The surface covered by the binder ran along a long helix of the target, ribosomal protein bL9 from Lentisphaera, and onto neighboring strands and loops. It mixed small hydrophobic side chains with long charged ones. The binder was a helical miniprotein of 93 residues.

Target sequence: MAIEVVLLDNIEKLGKVGDTVKVANGYARNFLFPRDLAVHASQAVLKQIEARRAKVAEVHAAEVAVAQELAAKINETSITIPMQAGEDDKLFGSVTVTEIHDLLAKDGIEVDRRKIAVGEAIKTLGVHEVSVKVHAEVSATLKVWVVKA

Starting binder: SEEARKELEELRKEQKELEREMEEAKEKIMKGEDTKEEFRRVFKKFDEILDKLVEMAKKGMSSEEIREMRERLVRALGELLIAIAKRAEKESQ

Here is the predicted structure of the unmutated complex.
Amino acid sequence: MAIEVVLLDNIEKLGKVGDTVKVANGYARNFLFPRDLAVHASQAVLKQIEARRAKVAEVHAAEVAVAQELAAKINETSITIPMQAGEDDKLFGSVTVTEIHDLLAKDGIEVDRRKIAVGEAIKTLGVHEVSVKVHAEVSATLKVWVVKA
Amino acid sequence: SEEARKELEELRKEQKELEREMEEAKEKIMKGEDTKEEFRRVFKKFDEILDKLVEMAKKGMSSEEIREMRERLVRALGELLIAIAKRAEKESQ
């Protein structure tokens, strides 16, 4: 049967820390509780969490709204990086996350370097798409134009 | 802005201090000490920090840093509430 638990960590496809979710009893007892990933939602625990749930949700909603605005700006932004290239449009080096970060900062876009995911290294001329994770729930796509210097 | 950046750093200090106080309260209740006044103070500080987080989030400040603070606070609160609930159940038996 299902029981209510309070999550102590973010769990993919189940919920975020602080969420009260219903899970199968066996899942809670055999996986969540032993790993300190959740605890049984007693009446006292639920009451205290519920007293603060609306305010916590308000913080979260404001985070997401601001992140969505930034993502929209990034989605409309492109940066141009002149690089030296040889045969077949291959670069002598690669485009670094630091250079992408610095160019975004010049456009007034401040994001953590660790949130800029290049994926496969950028070693050719042309247009590349770079993912920017502005928030845990919000990502944007940046167009990076690598042109021959 | 520089003023907004300083406000965020101060709030982060308050959040870290509260986490320490919550951990101390949790340890005291596990040892069976009377912690009612300490809990009242800790919960009040928690609510005050949440109010400040809402304000800072609405100003468009570092949403990732605010998310981290929110998640840490909720985790710490959950752990403290569990310790309180376990103690209350033991005493009622």

All structures and outcomes here were computed, so they describe predicted interface quality and rest on no experiment.

On the binder's second helix, Asp47, Asp51 and Lys58 formed salt bridges with target Arg52, Lys55 and Glu58, respectively. On its third, Arg70 paired with target Glu63, while Leu81 and Ile82 met hydrophobic residues farther along. Each trial edited the best design so far, called the parent.

Trial 1 changed Asp47 to Glu, Asp51 to Trp and Leu53 to Met, and was far inferior by the score. No reliable binding arrangement emerged. Glutamate kept the charge that had paired with target Arg52, but tryptophan could not supply the salt bridge to target Lys55. That loss may have mattered, as may the altered packing of binder position 53 against target Val59.

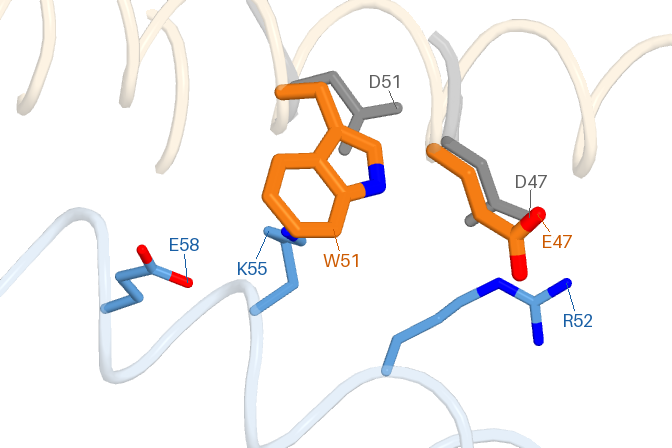
Asp51 to Trp and Asp47 to Glu, overlaid on the parent's pose near target Arg52, Lys55 and Glu58, with old side chains gray, new ones orange and target residues blue. Each close-up shows one of several predicted models, with close polar atoms joined by dashes; some don't hold up in repeat predictions, and the text doesn't count them.

Trial 2, with Phe43 to Tyr, Glu64 to Phe and Ala85 to Leu, also scored far below the parent. The original residues had only grazed the target, near Arg52, Lys115 and Val45, respectively. All three replacements were larger, but the complex could not be modelled with confidence, and such light contacts did not explain why.

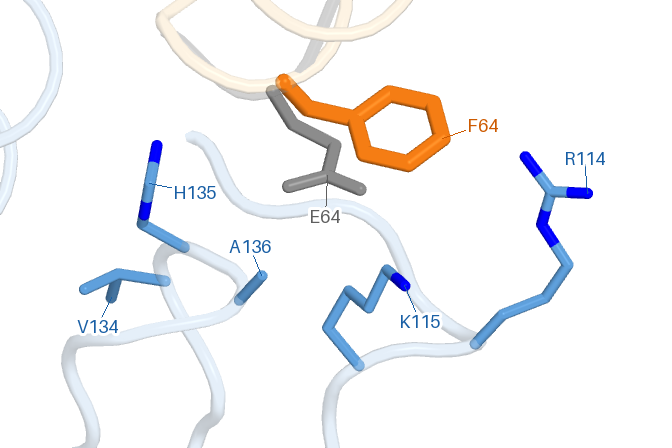
Edit Glu64 to Phe, superimposed on the parent's pose beside target Lys115, Val134 and His135.

In trial 3, Phe46 to Gln, Leu53 to Phe and Leu81 to Met gave a greatly inferior score. The model found no dependable placement. Binder Phe46 had lain against target Arg52, Leu53 against target Val59, and Leu81 against target Val45, Gln48 and Ile49. Making one packing residue polar while reshaping two others plausibly spoiled the fit.

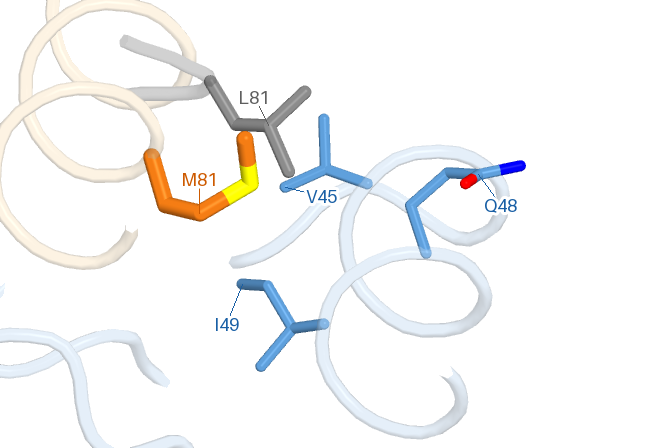
Edit Leu81 to Met, with target Val45, Gln48 and Ile49.

Trial 4 combined Ser63 to Leu, Ile66 to Val and Gly78 to Gln, and was superior by the score. Binder Leu63 kept serine's contact with target Glu63 and also reached target Ala67, while the smaller binder Val66 still touched target Glu63. Glycine had scarcely met target Leu8, whereas Gln78 rested on target Val17. The binder shifted, bringing its Phe39 and Phe43 against the target helix and breaking its Lys58 salt bridge. The added packing may have outweighed that loss. This design became the parent.

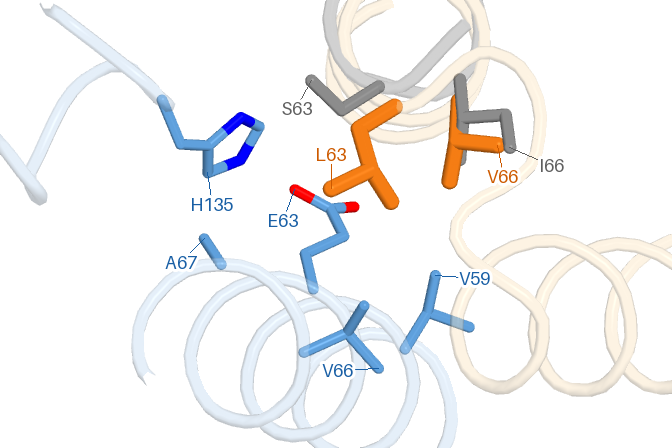
Ser63 to Leu and Ile66 to Val near target Glu63, Val66 and Ala67, with the old binder overlaid on the new pose.

Trial 5 made Arg67 to Ala and Leu77 to Met, and the score was again superior. Binder Arg67 had pressed against target His135, which alanine only brushed. Leu77 had touched target Ile49, Arg52 and Arg53, whereas methionine retained just Arg52. Binder Gln78 gained target Gly18, but Phe39 and Phe43 lost their new packing. These contacts offered no clear explanation, although removing a positive charge that had initially sat near target Lys115 may have helped. Both edits were carried forward.

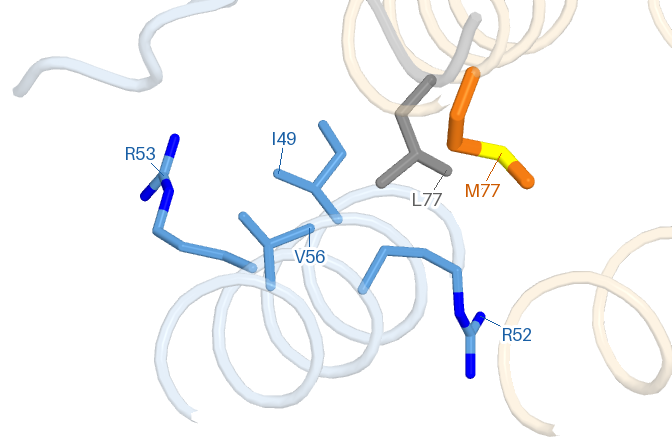
Edit Leu77 to Met, with target Ile49, Arg52, Arg53 and Val56.

For trial 6, Arg70 to Ala, Val74 to Thr and Ala85 to Glu, the score was inferior by a wide margin. No trustworthy complex was predicted. Binder Arg70 had lain along target Val56, Val59 and His60 while forming its salt bridge to Glu63, and alanine had neither the reach nor the charge. The other edits put polar groups near target Val56 and Val45, so the cause was not isolated.

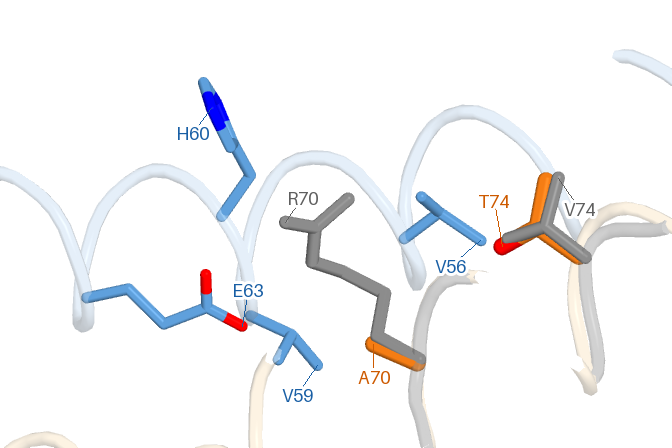
Arg70 to Ala and Val74 to Thr, placed on the parent's pose beside target Val56, Val59, His60 and Glu63.

Trial 7 introduced Ala67 to His, Ala85 to Val and Lys86 to Ala, and proved inferior by the score. Where the alanines had made only glancing contact, histidine reached target Ala136 and valine reached target Leu46. However, binder position 86 lost its hold on target Leu8, and the binder moved, separating its Leu50 from target Val59. The new contacts apparently did not compensate.

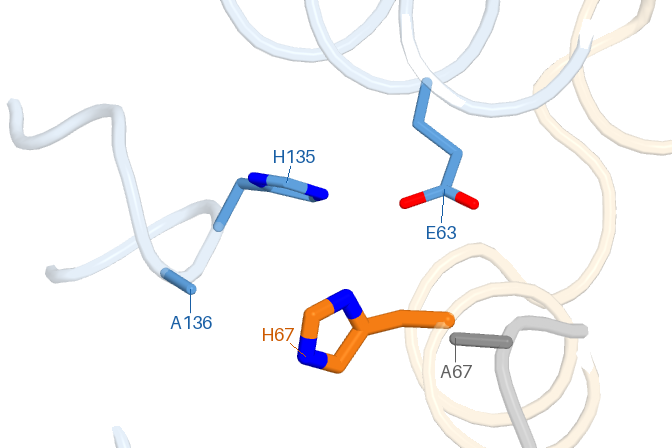
Binder edit Ala67 to His, with target Glu63, His135 and Ala136.

Trial 8 changed Arg70, Val74 and Ala85 each to Met, and was far inferior by the score. The binder's placement became uncertain. Methionine could in principle mimic arginine's hydrocarbon stem, but could not form a salt bridge with target Glu63. Extra bulk at binder position 74, which already touched target Val56, may also have interfered.

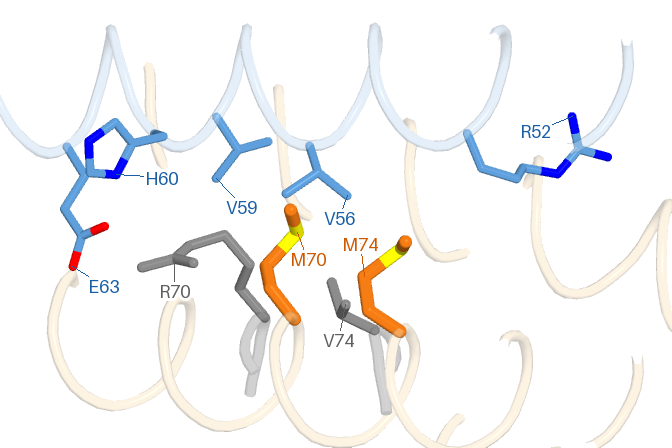
Arg70 to Met and Val74 to Met, with target Val56, Val59, His60 and Glu63.

With Arg70 to Gln and Met77 to Gln, trial 9 likewise fell far short on the score. No convincing complex formed in the model. Glutamine can donate hydrogen bonds, but it is neutral and shorter than arginine, probably making it a poorer partner for target Glu63. The second edit made the side chain against target Arg52 polar.

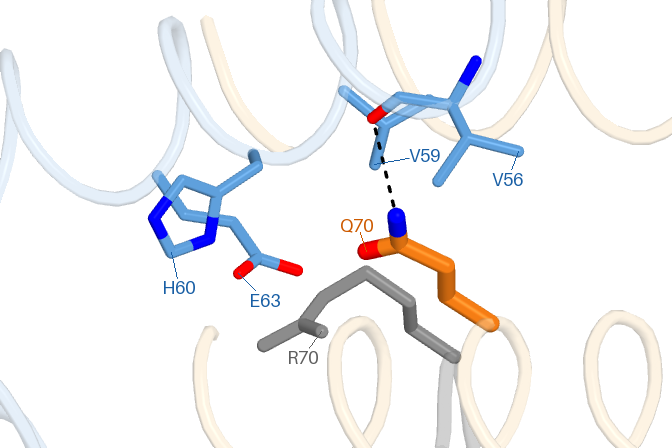
Edit Arg70 to Gln, with target Val56, Val59, His60 and Glu63.

Phe46 to Met and Asp47 to Phe made up trial 10, whose score was greatly inferior. Binder Phe46 had covered target Arg52 and Val56, but methionine made no lasting contact. The new Phe47 leaned on target Arg52 and Lys55, without aspartate's salt bridge to Arg52. Moving the aromatic ring one position along thus seemed a poor trade for both interactions.

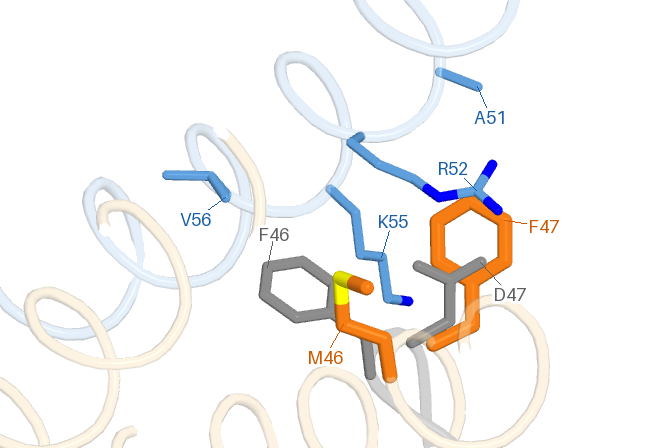
Asp47 to Phe and Phe46 to Met, with target Arg52, Lys55 and Val56.

Trial 11 paired Arg70 to His with Ile82 to Phe, and by the score it was much inferior. The prediction settled on no credible arrangement. Histidine, short and mostly uncharged, was unlikely to span the target from Val56 to Glu63 as arginine had. Phenylalanine may also have fitted poorly where isoleucine had met target Leu8.

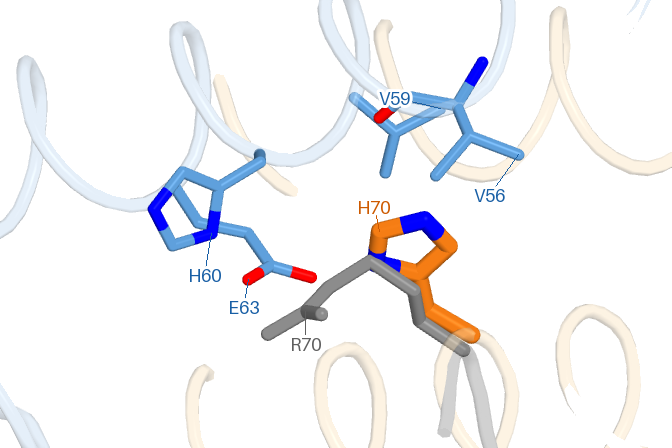
Edit Arg70 to His, with target Val56, Val59, His60 and Glu63.

In trial 12, Ala67 to Tyr and Arg70 to Val produced a far inferior score. The binding geometry was again unresolved. Tyrosine added a large ring where alanine had skimmed target Glu63 and His135, and valine removed the charge and much of the length at binder position 70. The recurring loss of arginine was the likelier cause, though it always came with other edits.

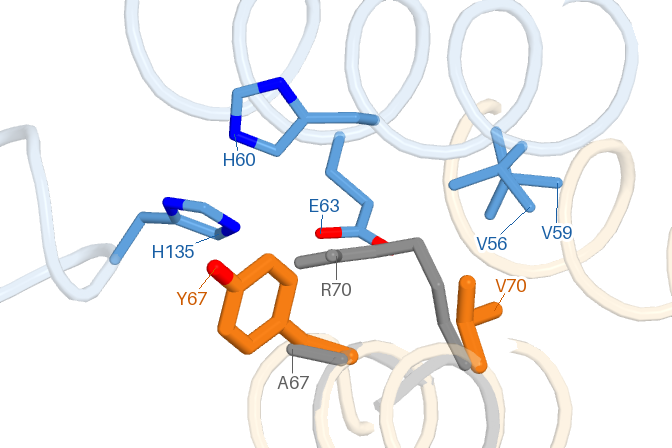
Arg70 to Val and Ala67 to Tyr, overlaid on the parent's pose near target Val56, Val59, Glu63 and His135.

Trial 13, Leu63 to Pro with Ala67 to Phe, was inferior by the score. Phenylalanine turned a faint contact into packing on target His135 and Ala136, but proline lost leucine's contact with target Ala67. That loss, or a ring poorly suited to this edge, could have accounted for the result.

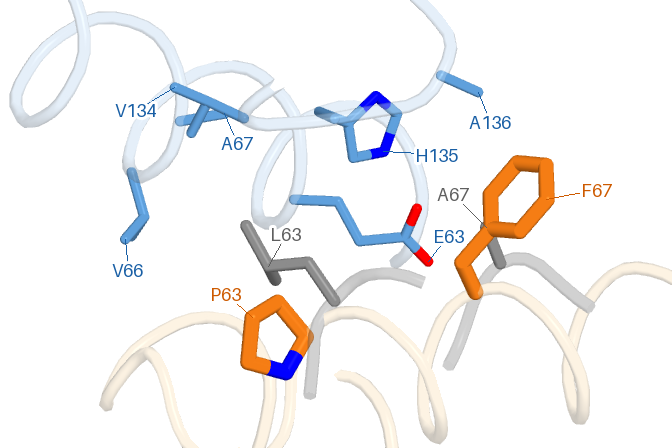
Binder edits Ala67 to Phe and Leu63 to Pro, with target Glu63, Ala67, His135 and Ala136.

Trial 14 changed Val74 to Ala and Ala88 to Glu, and came out superior by the score. Binder Ala74 still touched target Val56. Position 88, previously without a steady partner, now hydrogen bonded to target Ser42. Binder Phe43 and Leu81 gained packing on target Arg52, and Leu81 on target Gln48 too, while Gln78 lost a hydrogen bond to the backbone of target Val17. The smaller alanine may have let the helices settle closer, or the new bond may have steadied them. This became the parent.

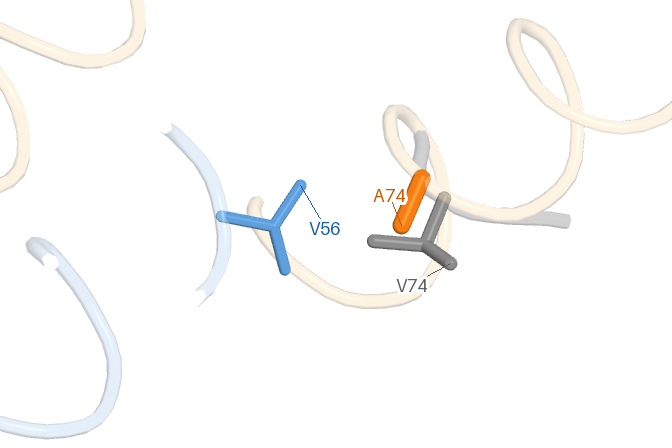
Edit Val74 to Ala, with target Val56.

Trial 15 made Ile82 to Pro and Glu88 to Leu, and the score was inferior to the parent's. Proline kept isoleucine's contact with target Leu8 and added Val17 and Gly18. Leucine exchanged the hydrogen bond to target Ser42 for packing on Val45, and binder Leu81 withdrew from target Gln48 and Arg52. Proline lacks the backbone hydrogen a helix needs, so distortion or the lost bond may have outweighed the gains.

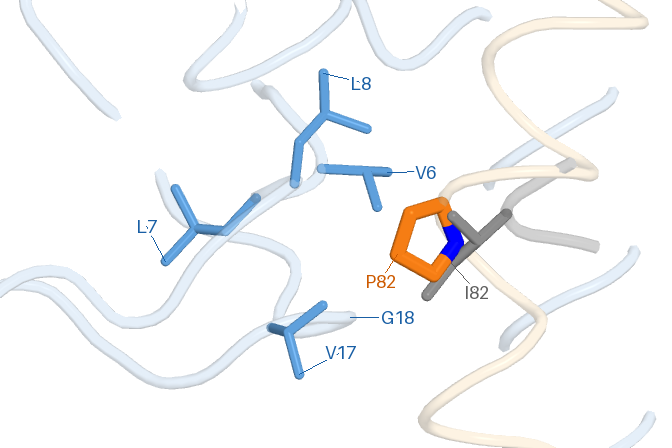
Edit Ile82 to Pro, with target Leu8, Val17 and Gly18.

The best design overall came from trial 14. It was far superior to the start by the score, with a confidently predicted interface, and carried Ser63 to Leu, Ile66 to Val, Arg67 to Ala, Val74 to Ala, Leu77 to Met, Gly78 to Gln and Ala88 to Glu.

Final binder: SEEARKELEELRKEQKELEREMEEAKEKIMKGEDTKEEFRRVFKKFDEILDKLVEMAKKGMSLEEVAEMRERLARAMQELLIAIAKREEKESQ

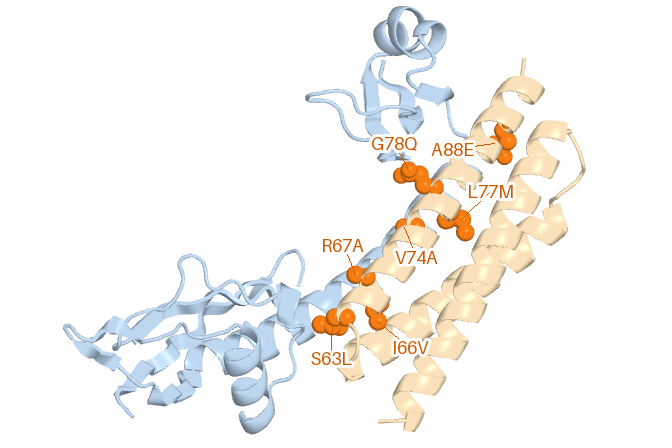
The whole final complex, with the target pale blue, the binder pale orange and side chains changed from the start as orange spheres.

Because edits came in groups, each positional preference remained an inference. The predictions most consistently favored binder Arg70, a long, positive side chain lying across target Val56, Val59 and His60 and pairing with Glu63. They also favored acidic binder residues at 47 and 51 opposite target Arg52 and Lys55, an aromatic Phe46, and hydrophobic residues at 50, 53, 54, 77, 81 and 82. Around this core, they preferred binder Leu63 against target Ala67, small side chains at 66, 67 and 74, Gln78 beside target Gly18, and Glu88 bonded to target Ser42. They argued against designs that replaced Arg70, traded the aspartates for aromatic rings, enlarged binder Ala67 or Ala85, or put proline in the third helix.